Nanobody substitutions at a strand and helix of a DciA family protein

An exposed strand edge beside a helix poses a double chemical problem: the strand's backbone needs hydrogen-bond partners, while the side chains around it mix nonpolar surface with positive charge. Such a site on a DciA family protein from Burkholderiales was the target for this ranked series of nanobody (VHH) variants. Every structure and every effect on binding described here was computed, not measured.

Target sequence: MSITLKTPMNMQQAMHGSPMLAQLMRMAEETRACMAVIRPLLPAALRGAVRPGPMQDGTWCLLIAHTAAAAKLRQLAPALLAALRAKGHEVQTLRFKVQPPPDSKIQEKTRWP

Starting nanobody: EVQLVESGGGVVQPGGSLRLSCAASGFTVSGNILYWYRQAAGIERELIASISSDGSTSYVDSVKGRFTISRDNSENTMYLQMNSLRAEDTGLYYCAALVTNFRENTVSFYWGQGTLVTVSS

Residues are numbered sequentially along each chain, without an antibody numbering scheme. In the starting design, CDR3 ran along the target strand, with binder N105, V107 and F109 making backbone hydrogen bonds to the backbones of target F96, L94 and Q92, respectively. Binder E104 formed a salt bridge with target R95. On the target helix, P78 met binder I33 and L98, R74 met binder F102, and R85 met binder F109. Each variant was made from and compared with the template, meaning the best design up to that point, initially the starting nanobody.

T106I, in CDR3, was predicted to impair binding. Threonine and isoleucine both lay against target T93 and R95. Elsewhere, binder F109 lost a hydrogen bond to target Q92, while binder N105, Y110 and W111 gained contacts. These mixed changes offered no clear explanation, although a hydroxyl may suit the two polar neighbors better than a purely hydrocarbon side chain.

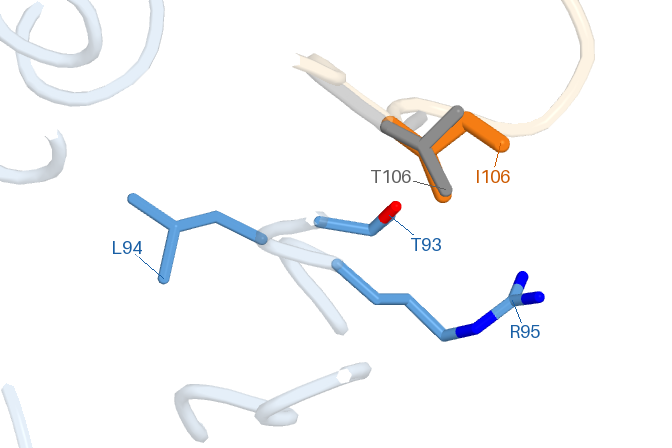
T106I beside target T93, L94 and R95, with the old side chain in gray, the new one in orange and target residues in blue. In every panel, a dashed line is a polar contact in that particular model; the text follows the consensus of the predictions, so the two can differ.

V107L+S108I made the nanobody far less likely to bind, by the model. In the template, binder V107 nestled against target A77 and F96, and binder S108 hydrogen-bonded to target T93. The variant could not be placed reliably on the target. Leucine may have crowded the valine site, and isoleucine had no hydroxyl to offer, but their effects could not be separated.

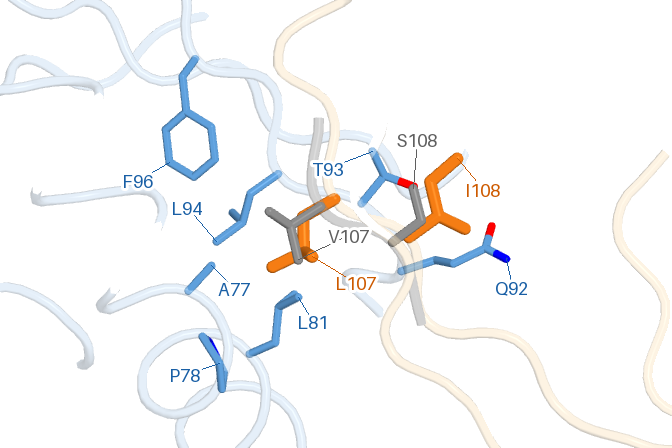
V107L+S108I laid onto the template's pose, near target A77, L81, T93 and F96.

V107A on its own was strongly disfavored by the calculation, and no dependable binding arrangement emerged. Alanine lacked the two methyl groups with which valine had reached target A77 and F96. Since either residue could in principle make the backbone bond to target L94, the result suggested that this nonpolar packing helped hold CDR3 in place.

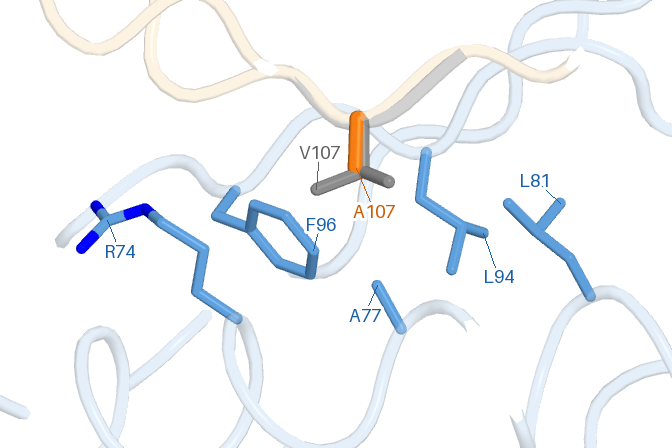
V107A among target R74, A77, L81, L94 and F96.

With S108G, the modelled interface deteriorated sharply. Serine's hydrogen bond and packing with target T93 gave way to glancing contact with target L81, Q92 and T93. Binder F102 also left target R74, and new contacts from binder T106, Y110 and W111 did not compensate. The missing hydroxyl probably mattered, and glycine's flexibility may have loosened the paired strand.

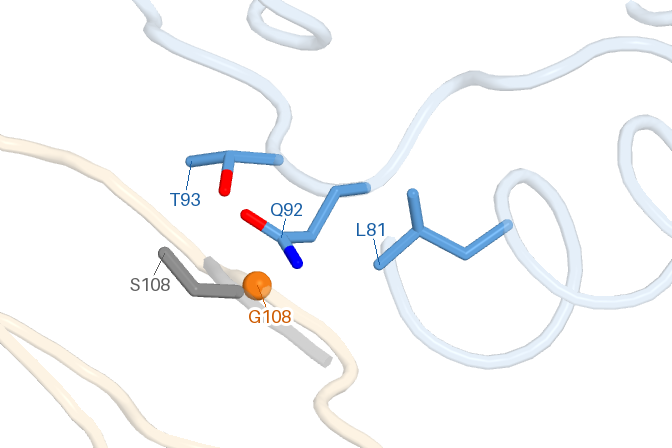
S108G next to target L81, Q92 and T93.

T100V, earlier in CDR3, was predicted to impair binding severely. The threonine had only grazed target R74, yet the valine variant had no trustworthy placement, so direct contacts did not explain the result. The two side chains are nearly the same shape, which hinted that the hydroxyl supported the loop's own conformation.

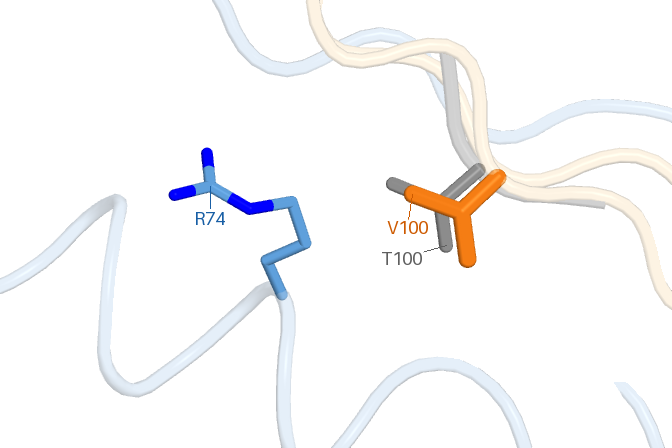
T100V with target R74.

N105A+Y110S left the design much less likely to bind, by the model. Binder N105 had rested against target F96 as well as pairing with its backbone, whereas binder Y110 had scarcely reached target Q92. With both side chains shortened, the complex could not be modelled with confidence. Support may have been lost at either end of the paired segment.

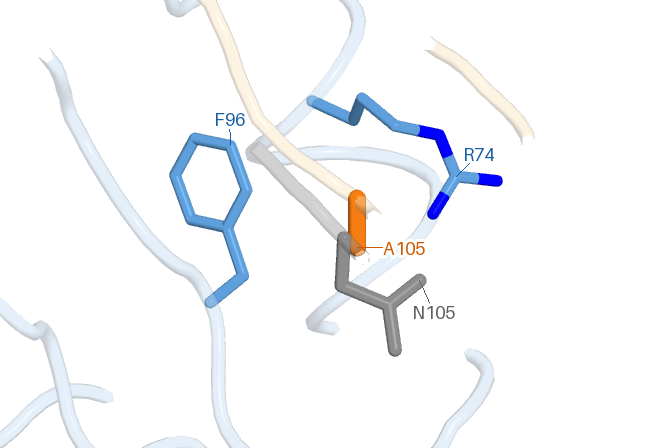
The N105A substitution near target R74 and F96.

S108N was heavily disfavored by the calculation. No reliable pose remained in which to look for a replacement of serine's hydrogen bond to target T93. Asparagine is also polar, but its amide is bulkier and places its bonding atoms farther out. Taken with the glycine result, this suggested that the position needed serine's particular size and geometry.

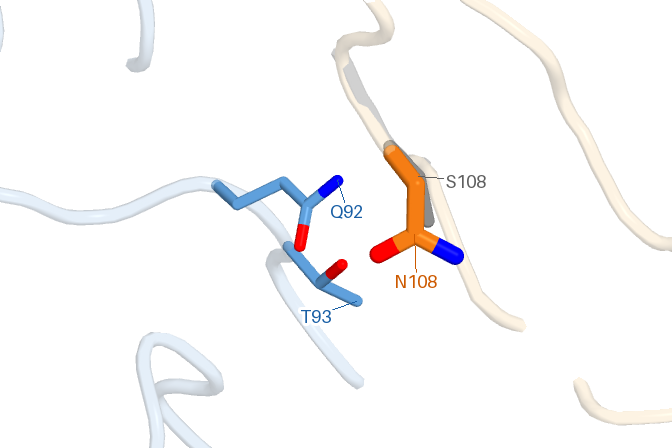
S108N superimposed on the template's pose, beside target Q92 and T93.

D54G+L98A was predicted to improve binding, and this variant became the template. Binder position 54, in CDR2, had no lasting target contact before or after. At the base of CDR3, alanine kept leucine's contact with target P78. Binder N105 added a hydrogen bond to the backbone of target F96, and framework W111 of the binder settled against target R85. A smaller residue at 98 may have let the helix sit more snugly, though an indirect effect of the glycine was also possible.

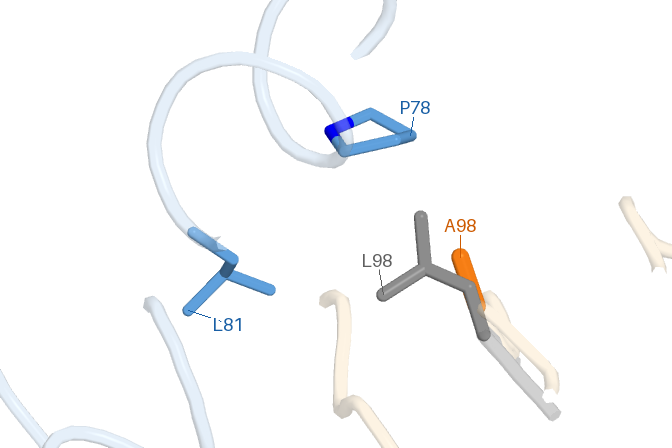
The L98A substitution facing target P78 and L81.

With F102T+F109L, the modelled interface improved, and both substitutions were carried forward. Binder position 102 gave up its contact with target R74. At 109, packing moved from target R85 to L81 and A82, while the backbone bond to target Q92 held. Binder Y35 now reached target P78, and binder W111 reached target A82. On the other hand, binder N105 lost its packing and extra hydrogen bond with target F96, and binder R45 came near the like-charged target R85. Leucine plausibly fitted the nonpolar helix face better than the aromatic ring, but neither substitution was tested alone.

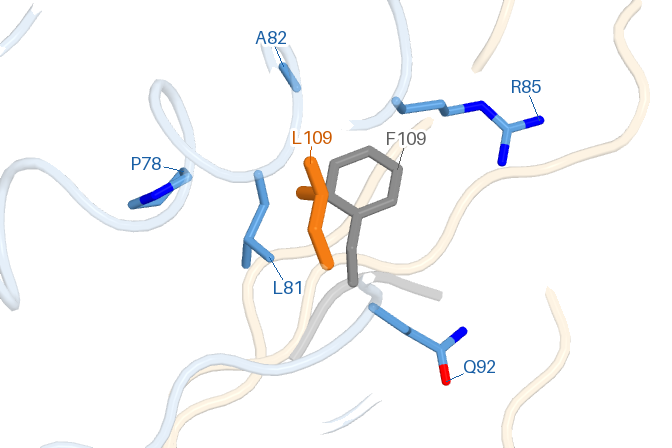
The F109L substitution among target P78, L81, A82, R85 and Q92.

L109F+Y110T was predicted to impair binding greatly. The restored phenylalanine touched target L81 and R85 instead of L81 and A82, and binder W111 also lost target A82. Binder Y110 had been leaning on target Q92 in this template, but threonine made no stable contact. The result was consistent with a preference for leucine at 109, although removal of the tyrosine could also have accounted for it.

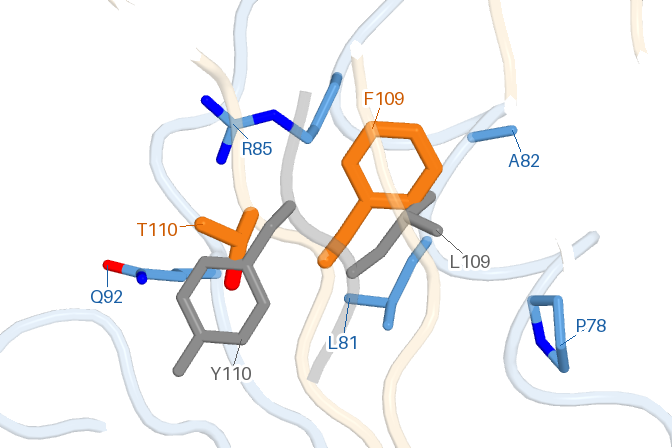
L109F+Y110T with target L81, A82, R85 and Q92.

A98D+L109R was far less likely to bind than the template, by the model. Aspartate still touched target P78, but arginine, though hydrogen-bonded through its backbone to target Q92, lost leucine's packing against target L81 and A82. Binder Y35, Y110 and W111 each lost a contact too. Both substitutions put a charge beside nonpolar surface, where shedding water was probably costly.

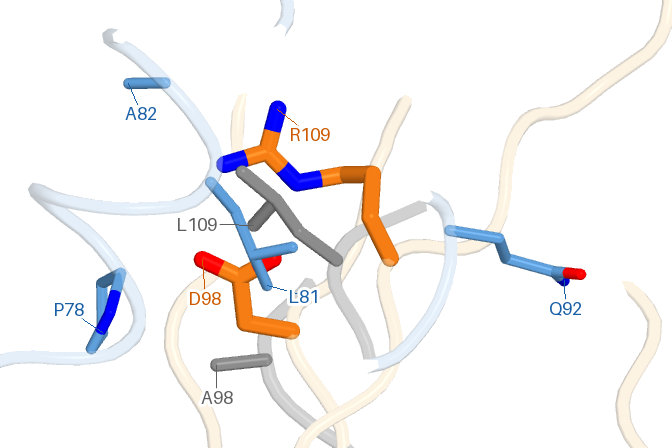
A98D+L109R near target P78, L81, A82 and Q92.

A98D+L109I was disfavored by the calculation. Aspartate again met target P78, while isoleucine lay against target Q92 instead of L81 and A82. Binder Y35 and Y110 lost their packing. There were apparent gains: binder I33 reached target P78, binder Y37 and N105 hydrogen-bonded to target R85 and F96, respectively, and binder R45 no longer sat close to target R85. These seemingly did not offset the lost helix packing, the new charge, or both.

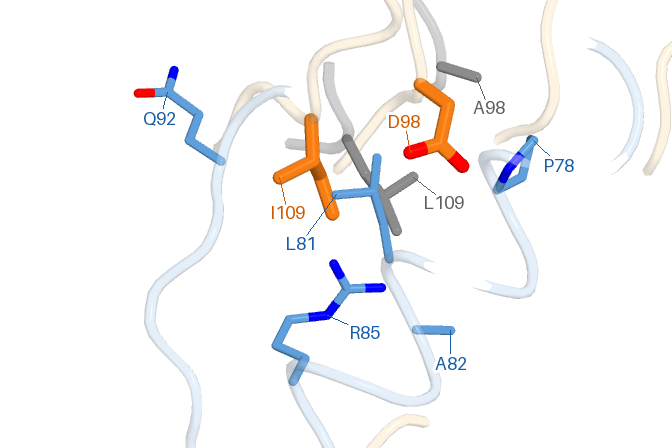
A98D+L109I alongside target P78, L81, A82, R85 and Q92.

N32A, in CDR1, made the nanobody more likely to bind, by the model, and was kept in the template. Neither asparagine nor alanine touched the target consistently, and no contacts were gained or lost elsewhere, so the interface did not reveal a cause. An effect on the shape of the binder's own loops was one possibility.

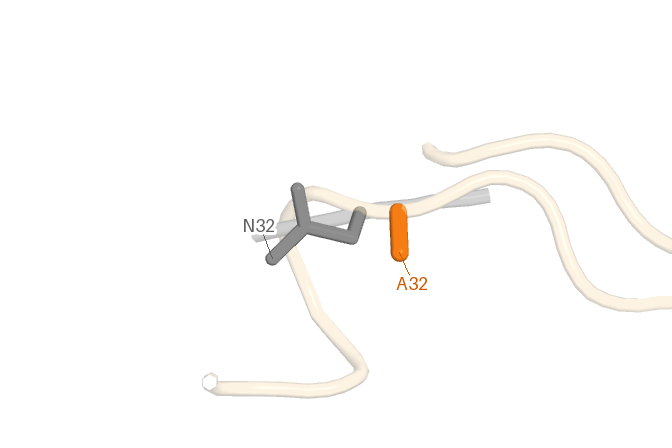
N32A, with no target residue close enough to be drawn.

With E104Q+N105F, the modelled interface deteriorated greatly. Binder E104 only brushed target R95 in this template, as did the glutamine. Phenylalanine at 105 kept the backbone bond to target F96 and added a contact with target W112, so the contacts alone did not account for the decline. Removing a negative charge near target R95, or replacing an asparagine that suited the loop's shape, might have contributed.

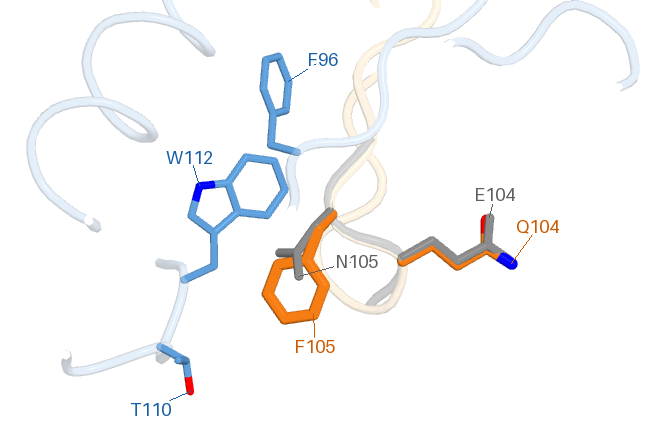
E104Q+N105F near target F96, T110 and W112.

A98D+L109M was predicted to impair binding substantially. Aspartate stayed against target P78, and methionine kept the backbone pairing with target Q92 but, despite being flexible and nonpolar, did not take over the contacts with target L81 and A82. Binder T106 lost target L94, and target P78 lost binder V107 while gaining binder I33. The aspartate may have disturbed the seating of the helix, so methionine could not be judged separately.

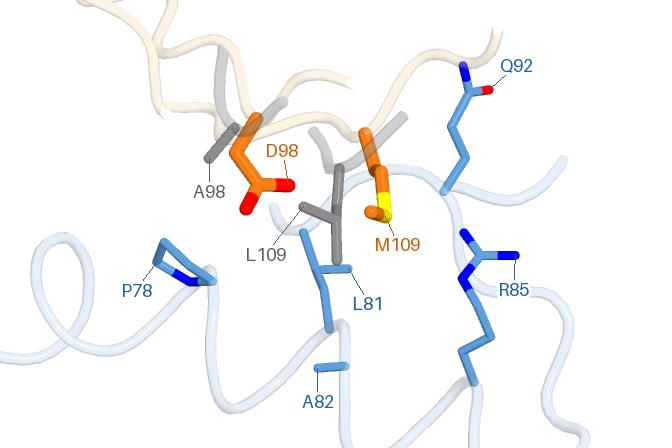
A98D+L109M among target P78, L81, A82, R85 and Q92.

E104W+V107Y was strongly disfavored by the calculation, which gave no credible placement for the variant. Binder E104 had been marginal to target R95, whereas binder V107 had been fitted among target A77, P78 and F96. Tyrosine was probably too large for that space, in keeping with the earlier variant carrying leucine there, although the tryptophan may have added its own penalty.

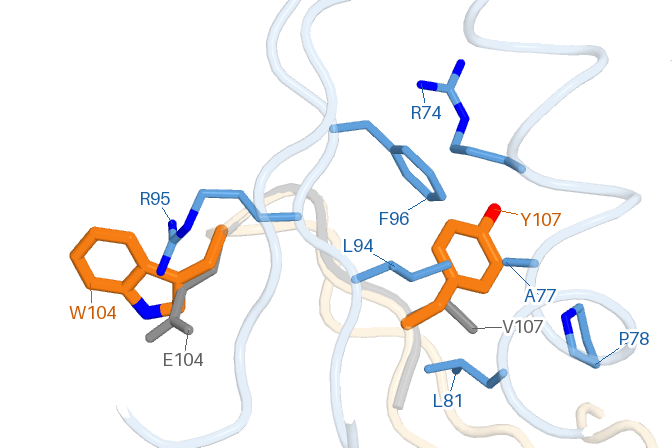
E104W+V107Y with target A77, P78, L94, R95 and F96.

A98D+L109I, this time on the template containing N32A, was much less likely to bind, by the model. Aspartate remained on target P78, and isoleucine once more traded target L81 and A82 for Q92. Binder V107 lost target P78, and binder Y110 lost target Q92. New hydrogen bonds ran from binder Y37 to target R85 and from binder N105 to target R74 and F96. On both templates, added polar contacts failed to rescue this pair.

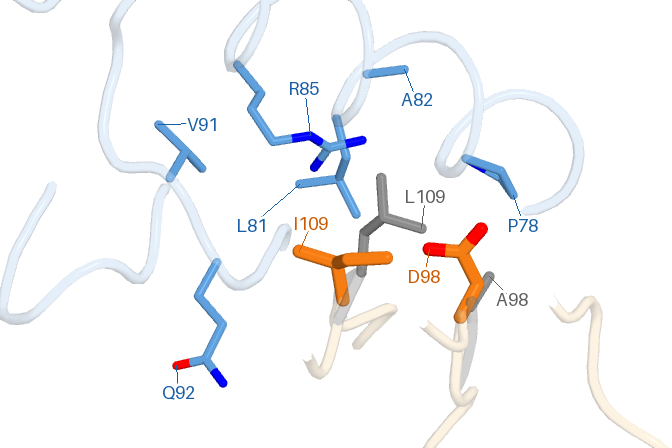
A98D+L109I beside target P78, L81, A82, R85, V91 and Q92.

The best design overall carried N32A+D54G+L98A+F102T+F109L. It was far more likely to bind than the starting nanobody, by the model, and its interface was predicted with confidence.

Final sequence: EVQLVESGGGVVQPGGSLRLSCAASGFTVSGAILYWYRQAAGIERELIASISSGGSTSYVDSVKGRFTISRDNSENTMYLQMNSLRAEDTGLYYCAAAVTNTRENTVSLYWGQGTLVTVSS

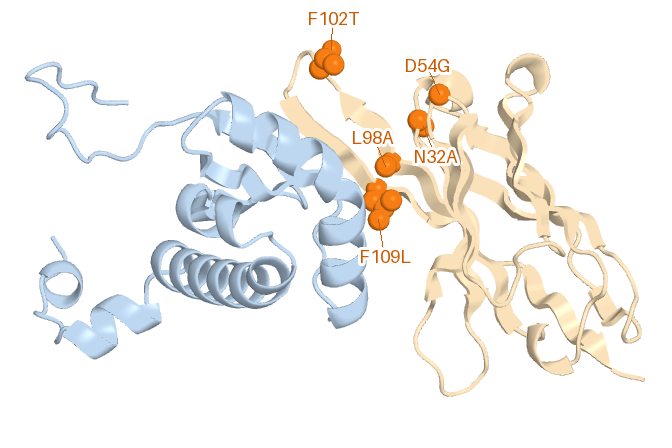
The whole final complex, with the target in pale blue, the binder in pale orange and the side chains that differ from the start as orange spheres.

Taken together, the predictions favored a CDR3 whose backbone paired with target F96, L94 and Q92 through binder positions 105, 107 and 109. Along that stretch they preferred compact, closely matched side chains: threonine at 106 across target T93, L94 and R95, valine at 107 against target A77, P78 and F96, and serine at 108 to hydrogen-bond with target T93. Against the helix, the favored combination was a small nonpolar residue at binder 98, joining binder Y35 on target P78, and leucine at 109 on target L81 and A82. The binder's aromatic Y110 covered target Q92, and its W111 covered target A82 and R85.

The predictions argued against shrinking binder V107, replacing binder S108, or exchanging binder T100 or T106 for a purely nonpolar residue. On the less direct evidence of paired substitutions, they also disfavored a larger residue at binder 107, aspartate at 98, the tested alternatives to leucine at 109, and replacement of binder E104, N105 or Y110. Extra hydrogen bonds at the margins did not make a variant favorable when the fit against the target's nonpolar helix face had been lost.